# Side-chain swaps in a nanobody against ribosomal protein uS7

The target is small ribosomal subunit protein uS7 from Burkholderia multivorans.

Target sequence: MPRRREVPKREVLPDPKYGNVDVAKFMNMLMLSGKKSVAERIVYGAFEQIQTKGGKDPLEVFTVALNNVKPVVEVKSRRVGGANYQVPVEVRPSRRMALAMRWLREAAKKRSEKSMALRLAGELSEAAEGRGGAMKKRDEVHRMAEANRAFSHFRF

Starting nanobody, numbered sequentially along the chain: QVQLVETGGGLVQPGGSLRLSCTASGFTFSDYIMNWVRQAPGKGLEWLSSISRGGDMKLYADSVKGRFTISRDNAKNTLYLQMNSLQPDDTAVYFCAKVDFIGIRVSGIYWGQGTQVTVSS

Backbone model:
Amino acid sequence: MPRRREVPKREVLPDPKYGNVDVAKFMNMLMLSGKKSVAERIVYGAFEQIQTKGGKDPLEVFTVALNNVKPVVEVKSRRVGGANYQVPVEVRPSRRMALAMRWLREAAKKRSEKSMALRLAGELSEAAEGRGGAMKKRDEVHRMAEANRAFSHFRF
Amino acid sequence: QVQLVETGGGLVQPGGSLRLSCTASGFTFSDYIMNWVRQAPGKGLEWLSSISRGGDMKLYADSVKGRFTISRDNAKNTLYLQMNSLQPDDTAVYFCAKVDFIGIRVSGIYWGQGTQVTVSS
């Protein structure tokens, strides 16, 4: 019998300016209607703002922000004995990165700065310092998972 | 003293709707994640829904997802559960619940007397 063949993992090419795969993934997530040049201007504009106004390495700020925003636990539906239950689960590493990027995008969109580049710069800088809307989202996901766990520990 | 008072229960026909309220006092309501649970006759407690402190994140048990909506009004110290498309299996006493933590450990669960919901022809 032939062995089951895994589909090759699709590689994301590093971004052209910093040579970083995670920056490229973040740009892909920001794209609207396949407009990569718009996503690039937003991200590189945000990085320029971080460097020129904050005096910090924008790649380092981006990396720290992602690591801070990554969740450890979330509530998910699990099938047990033919029924679905909502239970706290450990988040897989690839999903942690995906959630962090999504939450940074959504938090940046809610900011009041004049452009998306400025909004993203502010959000990344705050997240790198453990603050901001994306960090608040992470905190709430963890608290909701802990609350959900509490009902599994109390048998009435 | 923590108090939670559930209201809005009653008798409703299958397919009907009810809106439950839970009025909170004795604590800073906006600082706590709030929950709805129910207890059907002869059964244990069933968790239904949770809502974040600001109200922007909501979780539902699969048994009620799409039919029930949790919400809160922090200015009024009130938690709500909108229940649509009610069926006989939804017959239960409904409680709102506050969960306290010390660190990562639950230090207590508080709930009121509950409100009866009966779904029958």

Every structure here, and every gain, loss or tie, is a computational estimate rather than a measurement.

## Step 1: Asp56→Glu/Ile104→Thr

In the starting binder, our first baseline, Asp56 in CDR2 has no steady target contact, and Ile104 in CDR3 only grazes target Glu146. The swapped design is predicted to roughly match the baseline and is not kept.

Glu56 forms a salt bridge with target Lys110, while binder Ser50 and Met57 lose their packing on target Met144 and Glu140, respectively. The gain and losses may cancel.

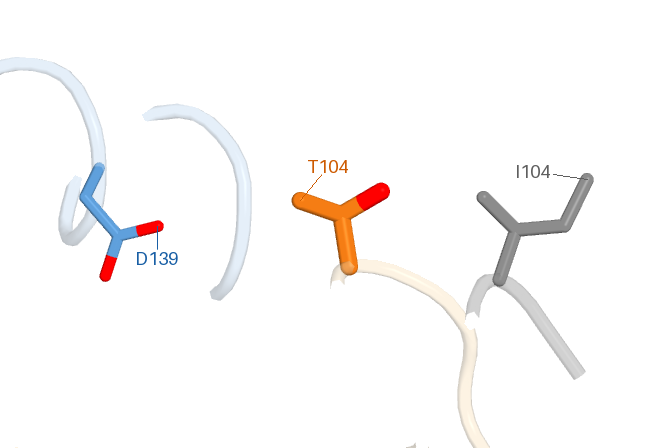
Ile104→Thr near target Asp139, with the old binder laid onto the new pose, the old side chain gray, the new one orange and the target's residues blue. Here and below, any dashes link polar atoms that lie close in one sampled model; the text follows the consensus of the predictions, so the two can differ.

## Step 2: Met57→Ile

Binder Met57, in CDR2, rests against target Glu140, Val141 and Met144. The modelled interface after the swap is plausibly more stable, and this design becomes the baseline.

Ile57 keeps those partners and adds target Lys137, though binder Ser50 leaves target Met144. A branched, less flexible side chain may settle more readily on this helix.

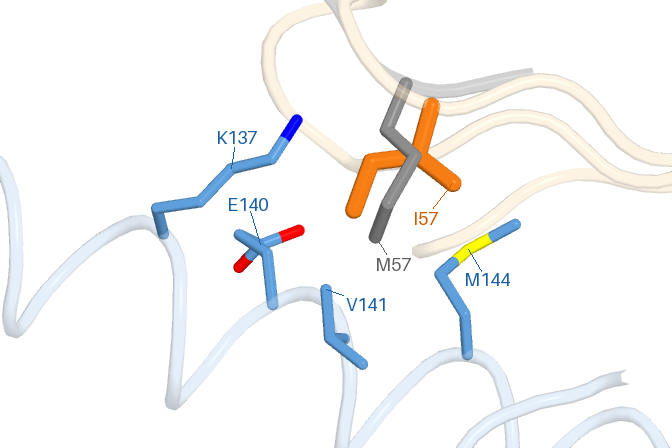
Met57→Ile with target Lys137, Glu140, Val141 and Met144.

## Step 3: Asp56→Glu

Binder Asp56 now forms a salt bridge with target Lys137 and lies near the like charge of target Glu140. Lengthening it makes predicted binding essentially no different, so the baseline stays.

Glu56 loses the bridge and remains near Glu140. Binder Ile57 also leaves Lys137, but binder Trp111 gains packing on target Phe151, which may compensate.

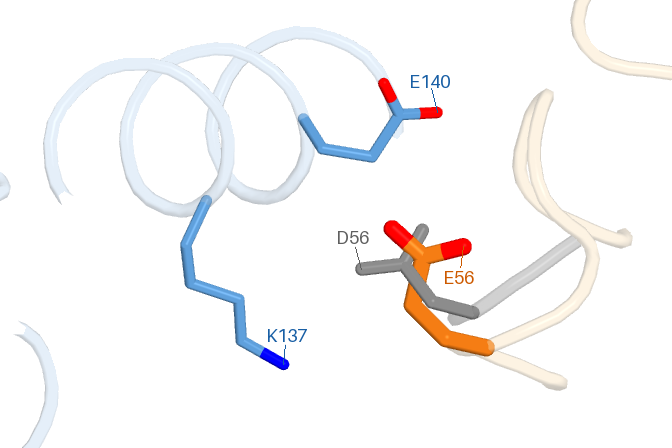
Asp56→Glu with target Lys137 and Glu140.

## Step 4: Ile57→Met/Ile104→Thr

Binder Ile57 contacts target Lys137, Glu140, Val141 and Met144, while binder Ile104 brushes target Glu146. Predicted affinity shows no real departure from the baseline, and neither swap is kept.

Both new residues retain their predecessors' partners. Since methionine also reaches Lys137 here, that contact is not peculiar to isoleucine, and the contacts leave its earlier advantage unexplained.

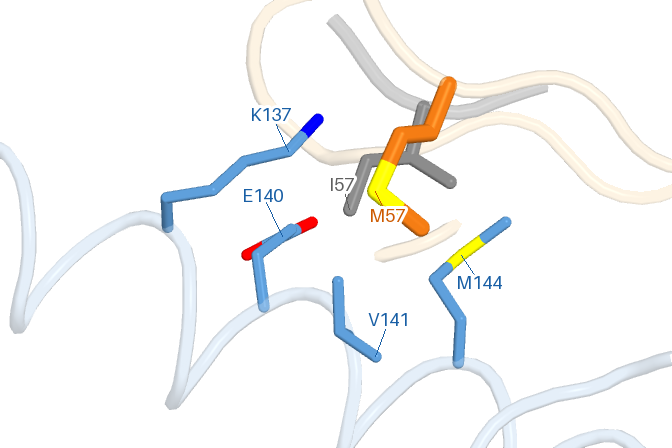
Ile57→Met with target Lys137, Glu140, Val141 and Met144.

## Step 5: Ser52→His/Ile109→Phe

Binder Ser52, in CDR2, sits against target Met144, and Ile109, in CDR3, against target Phe151. The pair is predicted to underperform the baseline by a wide margin and is dropped.

No reliable pose emerges, so new contacts cannot be read. Both swaps put rings where smaller side chains already touch the target, which suggests crowding at either site or both.

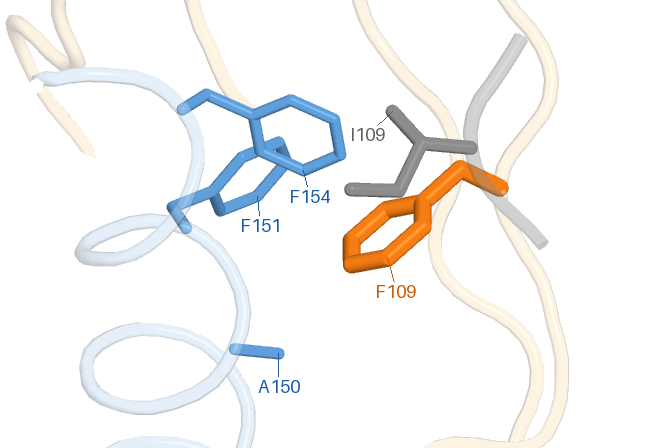
Ile109→Phe with target Ala150, Phe151 and Phe154.

## Step 6: Ser52→Tyr/Val99→Leu

Binder Ser52 touches target Met144, and Val99, in CDR3, lies against target Ala147 and Phe151. The modelled interface after these swaps is plausibly far less stable, and the baseline stands.

The binder cannot be placed with confidence. Leucine preserves valine's hydrophobic character but needs more room, and tyrosine is much larger than serine, so either could overfill a close fit.

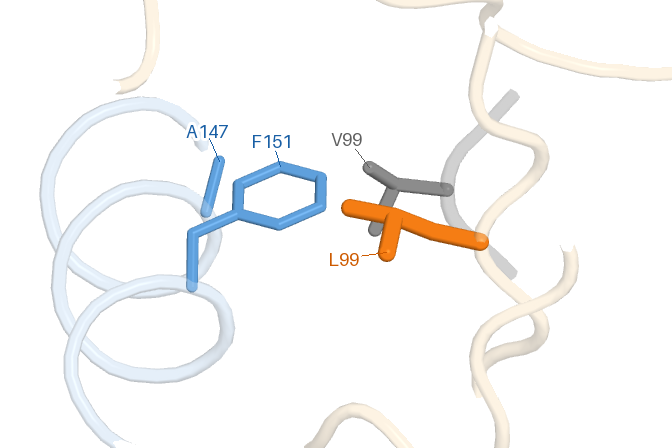
Val99→Leu with target Ala147 and Phe151.

## Step 7: Arg53→Ala/Asp56→Glu/Ile104→Thr

Binder Arg53, in CDR2, holds target Glu140 through a salt bridge and a backbone hydrogen bond, close to the like charge of target Arg143. Binder Asp56 pairs with target Lys137, and Ile104 skims target Glu146. The swaps make predicted binding weaker and are set aside.

Ala53 hardly reaches Glu140, Glu56 makes a backbone hydrogen bond to target Gln86, and Thr104 meets target Asp139, His142 and Arg143. Binder Ile57 loses Lys137 and Glu140. The new contacts probably fail to repay the loosened hold around Glu140.

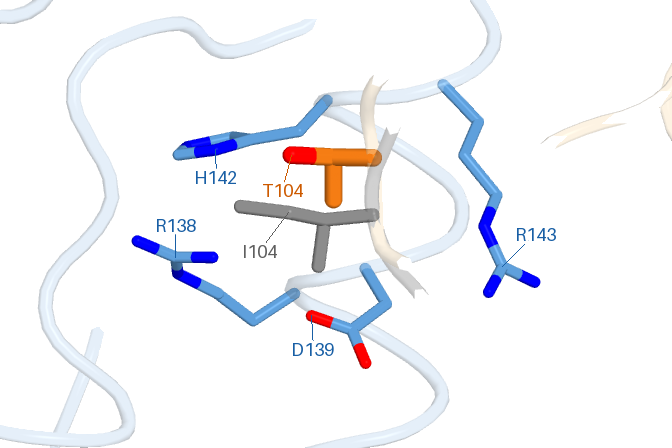
Ile104→Thr with target Arg138, Asp139, His142 and Arg143, the old binder laid onto the new pose.

## Step 8: Ile33→Tyr/Asp56→Tyr

Binder Ile33, in CDR1, nestles against target Arg143, Met144 and Ala147, and Asp56 bridges to target Lys137. Predicted affinity declines steeply from the baseline, so both swaps are discarded.

There is no dependable pose to inspect. Tyr33 may be too bulky for this helix face, and Tyr56 cannot form a salt bridge, but their effects cannot be separated.

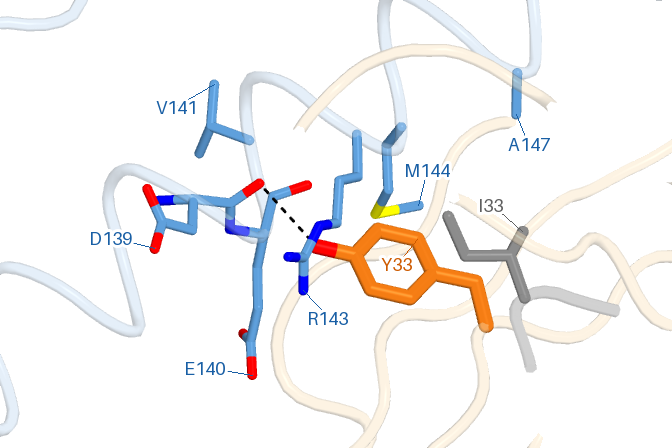
Ile33→Tyr with target Asp139, Glu140, Val141, Arg143, Met144 and Ala147.

## Step 9: Asp31→Asn/Asp56→Glu/Ile104→Thr

Binder Asp31, in CDR1, has no lasting target contact, Asp56 pairs with target Lys137, and Ile104 grazes target Glu146. This set is predicted to outperform the baseline, and all three swaps carry forward.

Asn31 still has no steady partner, Glu56 just brushes target Lys110, and Thr104 grazes Glu146. Binder Ile57 loses Lys137. These contacts do not explain the gain. Removing a negative charge at position 31 might matter, but that swap is not tested alone.

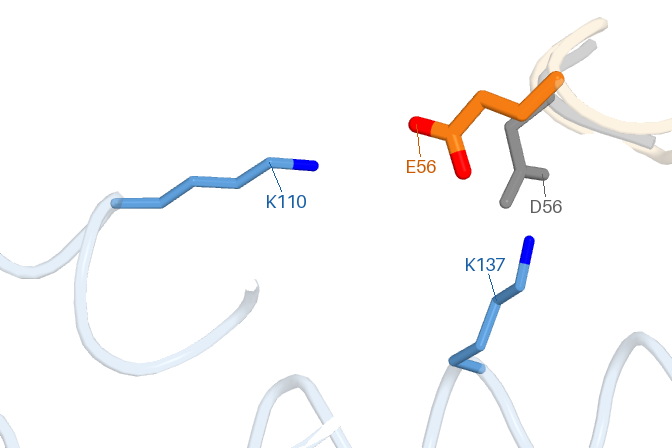
Asp56→Glu with target Lys110 and Lys137.

## Step 10: Ile57→Lys/Val99→Trp

Binder Ile57 covers target Glu140, Val141 and Met144, and Val99 meets target Ala147 and Phe151. The computed interface afterward is plausibly much less stable, and the baseline is unchanged.

The binder's placement is uncertain. Lysine brings a charge to a partly hydrophobic patch, and tryptophan needs far more space than valine. Either could disrupt the fit.

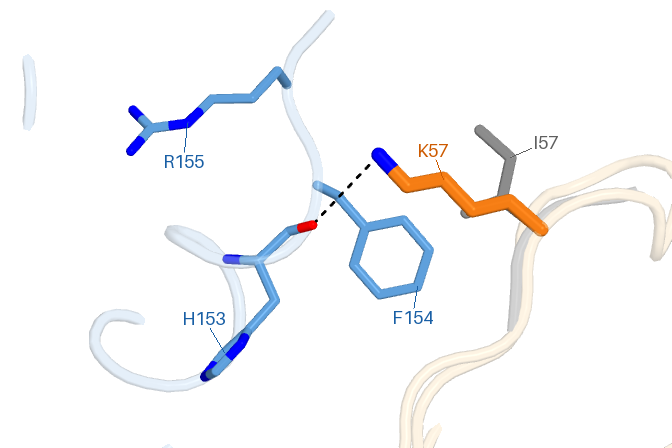
Ile57→Lys with target His153, Phe154 and Arg155, the old binder laid onto the new pose.

## Step 11: Tyr32→Asp/Gly54→Ser/Ser107→Thr

These binder residues lie in CDR1, CDR2 and CDR3, respectively, and none touches the target consistently. Swapping them leaves predicted binding about the same, so they are not adopted.

Asp32 and Thr107 find no steady partners. Ser54 and binder Ser52 now hydrogen-bond to target Glu140, while binder Arg53 loses its salt bridge and backbone hydrogen bond there. Glu140 seems to trade partners without a net benefit.

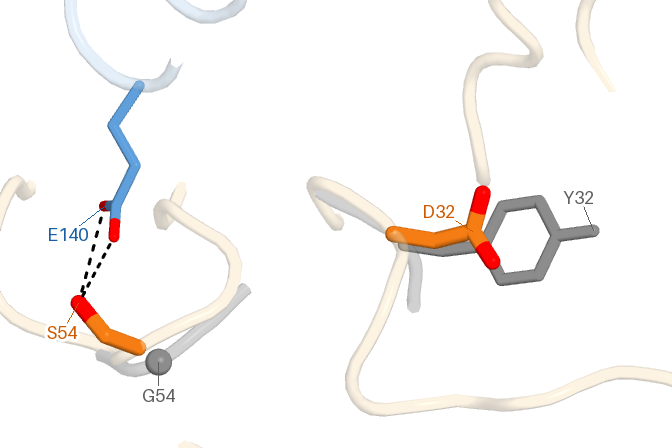
Gly54→Ser/Tyr32→Asp with target Glu140.

## Step 12: Leu59→Met/Val106→Ile

Binder Leu59, in CDR2, lies against target Val75 and Met144, and Val106, in CDR3, against target Glu146 and Ala150. Computed affinity declines from the baseline, and the pair is left behind.

Met59 keeps Met144 but exchanges Val75 for target Pro88, while Ile106 keeps valine's partners. The pose shifts, separating binder Ile33 from target Arg143 and Ala147, and binder Leu45 from target Phe154. Even conservative swaps can apparently cost packing elsewhere.

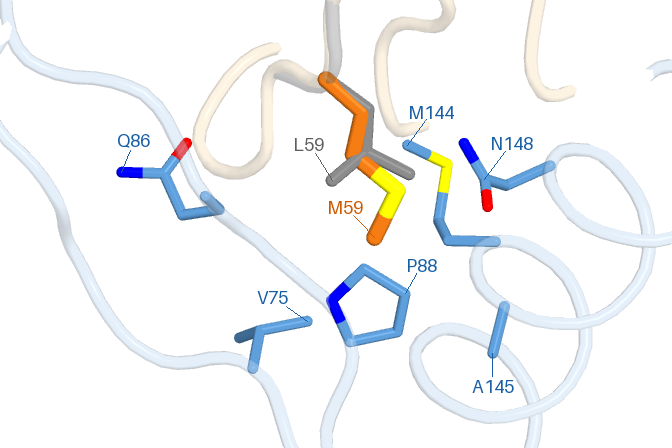
Leu59→Met with target Val75, Gln86, Pro88, Met144, Ala145 and Asn148, the old binder laid onto the new pose.

## Step 13: Arg53→Ala

Binder Arg53 engages target Glu140 through packing, a salt bridge and a backbone hydrogen bond, with target Arg143 nearby. The single swap is predicted to underperform the baseline and is not kept.

Ala53 makes only glancing contact with Glu140. Binder Ile57 loses target Glu140 and Val141, and binder Val99 loses target Ala147. Removing arginine with nothing to replace its bonds appears to loosen packing along the helix.

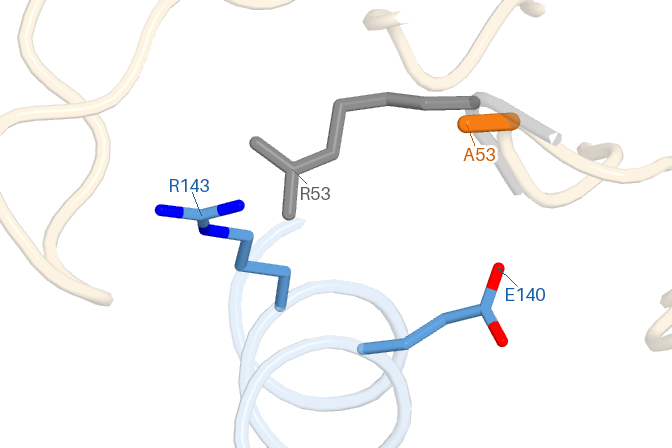
Arg53→Ala with target Glu140 and Arg143.

## Step 14: Leu59→Val/Val106→Glu

Binder Leu59 contacts target Val75 and Met144, and Val106 contacts target Glu146 and Ala150. The modelled interface after these swaps is plausibly far less stable, so the baseline holds.

No trustworthy pose results. Glu106 would put a negative charge beside Glu146, making repulsion a reasonable suspect, although shortening residue 59 may contribute.

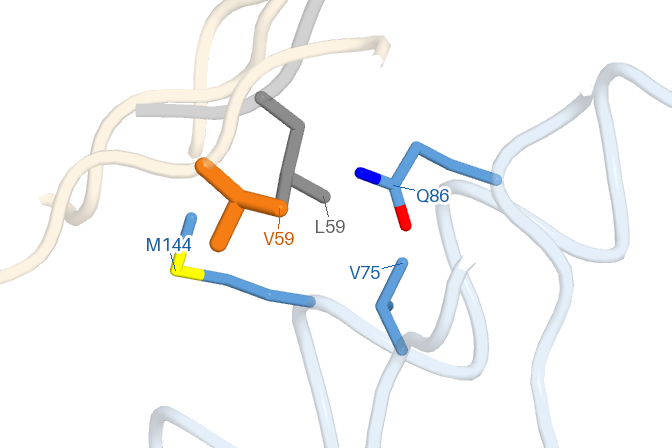
Leu59→Val with target Val75, Gln86 and Met144.

## Step 15: Ser52→His/Ile57→Lys

Binder Ser52 and Ile57 both touch target Glu140 and Met144, and Ile57 also reaches target Val141. The swaps make predicted binding much weaker and are dropped.

The complex has no well-defined arrangement. Each swap has already appeared in a large loss, consistent with crowding at 52 and an ill-suited charge at 57, but neither is tried alone.

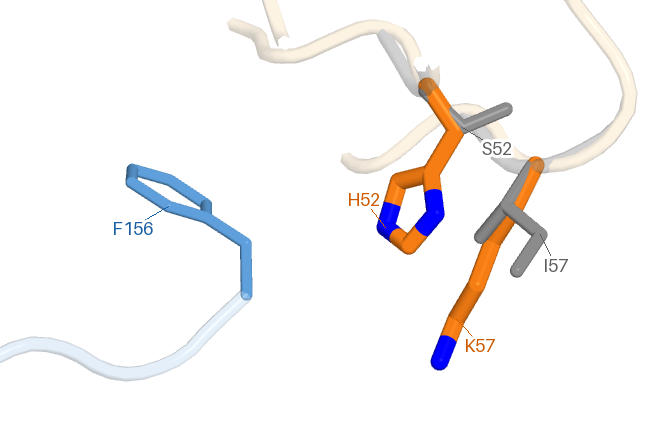
Ile57→Lys/Ser52→His with target Phe156, the old binder laid onto the new pose.

## Step 16: Phe101→Glu

Binder Phe101, in CDR3, leans on target Arg143 and Glu146. Predicted affinity falls far below the baseline, and phenylalanine stays.

Although no reliable pose emerges, this loss belongs to a single swap. The ring probably covers the nonpolar stems of those charged side chains. Glutamate could in principle pair with Arg143, but it gives up that broad surface and risks repelling Glu146.

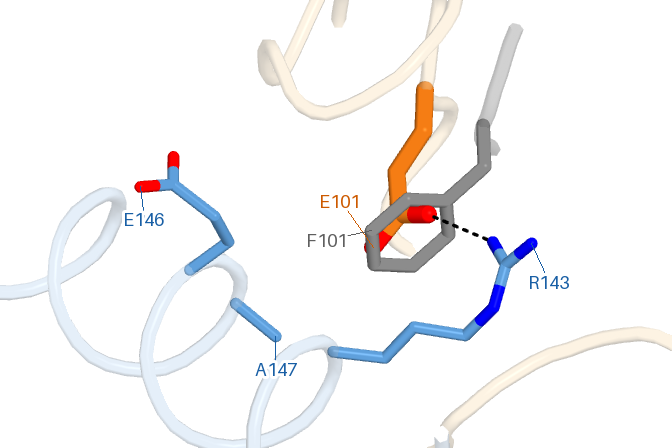
Phe101→Glu with target Arg143, Glu146 and Ala147.

## Step 17: Phe101→Glu/Gly103→Tyr

Binder Phe101 rests on target Arg143 and Glu146, while Gly103, in the same loop, makes a backbone hydrogen bond to Arg143. The pair is predicted to greatly underperform the baseline and is discarded.

Again the binder cannot be confidently positioned. A ring at 103 does not make up for the one removed at 101, and whether it does harm of its own is unclear.

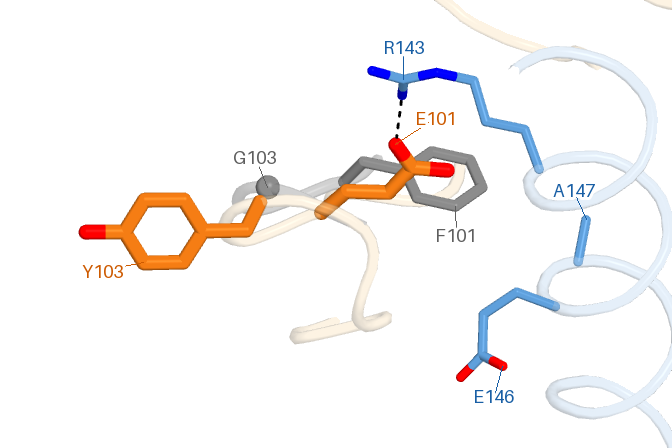
Phe101→Glu/Gly103→Tyr with target Arg143, Glu146 and Ala147.

## Step 18: Arg53→Ala/Gly54→Ser

Binder Arg53 bonds to target Glu140 while lying near the positive charge of target Arg143, and binder Gly54 has no steady contact. The modelled interface after the swaps is plausibly more stable, and this design becomes the baseline.

Ala53 only brushes Glu140, but Ser54 hydrogen-bonds to it through both backbone and side chain. Comparison with step 13 isolates the serine's benefit when alanine is at 53, whereas step 11, with arginine present and other swaps alongside, is a tie. Serine likely takes over Glu140 while alanine removes both a competitor for it and the repulsion with Arg143.

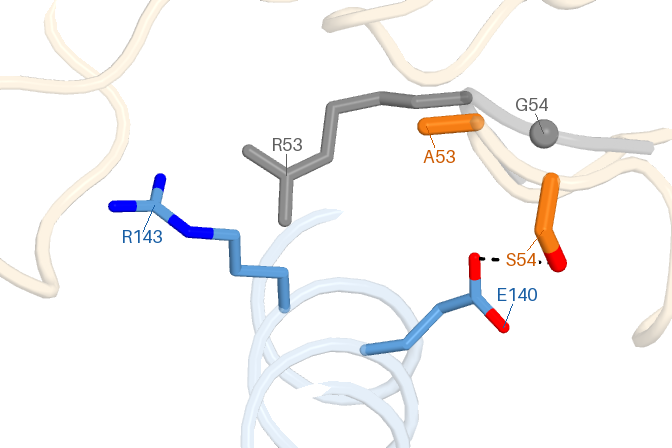
Arg53→Ala/Gly54→Ser with target Glu140 and Arg143.

## Step 19: Glu56→Gln/Leu59→Val/Val106→Phe

Binder Glu56 now forms salt bridges with target Lys110 and Lys137, despite lying near target Glu140. Binder Leu59 touches target Val75 and Met144, and Val106 touches target Glu146 and Ala150. The swaps make predicted binding weaker and are not kept.

Neutral Gln56 only skims the lysines. Val59 keeps leucine's partners and adds target Gln86, while Phe106 keeps valine's. The lost salt bridges are a likely cause, though the size changes may share responsibility.

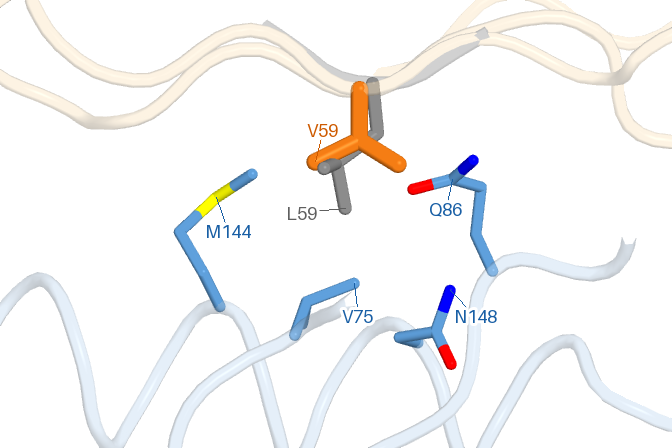
Leu59→Val with target Val75, Gln86, Met144 and Asn148.

## The resulting design: Asp31→Asn/Arg53→Ala/Gly54→Ser/Asp56→Glu/Met57→Ile/Ile104→Thr

The best design overall comes from step 18 and includes the swaps from steps 2 and 9. It is predicted to far outperform the starting nanobody, with moderate confidence in its modelled interface.

Final sequence: QVQLVETGGGLVQPGGSLRLSCTASGFTFSNYIMNWVRQAPGKGLEWLSSISASGEIKLYADSVKGRFTISRDNAKNTLYLQMNSLQPDDTAVYFCAKVDFIGTRVSGIYWGQGTQVTVSS

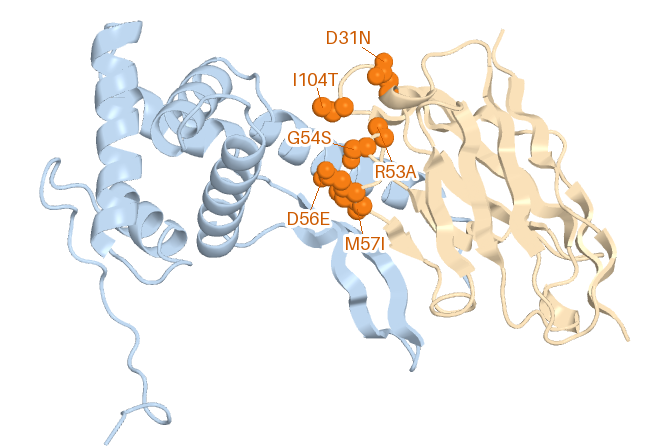
The whole final complex, with the target pale blue, the binder pale orange and side chains that differ from the start as orange spheres.

## What this target wants from a binder

The predictions favor compact hydrophobic side chains along the target's helical surface from Glu140 to Phe151. Binder Ile33, Ile57 and Leu59 surround target Met144, alongside the small Ser52. Binder Val99 and Ile109 meet target Phe151, Val106 covers target Glu146 and Ala150, and the Phe101 ring lies on target Arg143 and Glu146. The binder's framework also takes part, with Val37 and Trp47 on target Phe151, and Leu45 and Trp111 on target Phe154, though these positions are not varied.

Among polar contacts, the predictions favor a hydrogen-bonding partner for target Glu140, best supplied here by binder Ser54 next to Ala53. An acidic residue at binder position 56 appears to suit target Lys110 and Lys137, although glutamate alone shows no advantage over aspartate. Binder Asn31 and Thr104 have no established individual benefit.

The predictions disfavor replacing binder Phe101 with glutamate, or removing Arg53 without giving target Glu140 another partner. They also caution against extra bulk at binder positions 33, 52, 99 and 109, charge at 57 and 106, and reshaping 59 and 106 together, though these warnings rest on combined swaps.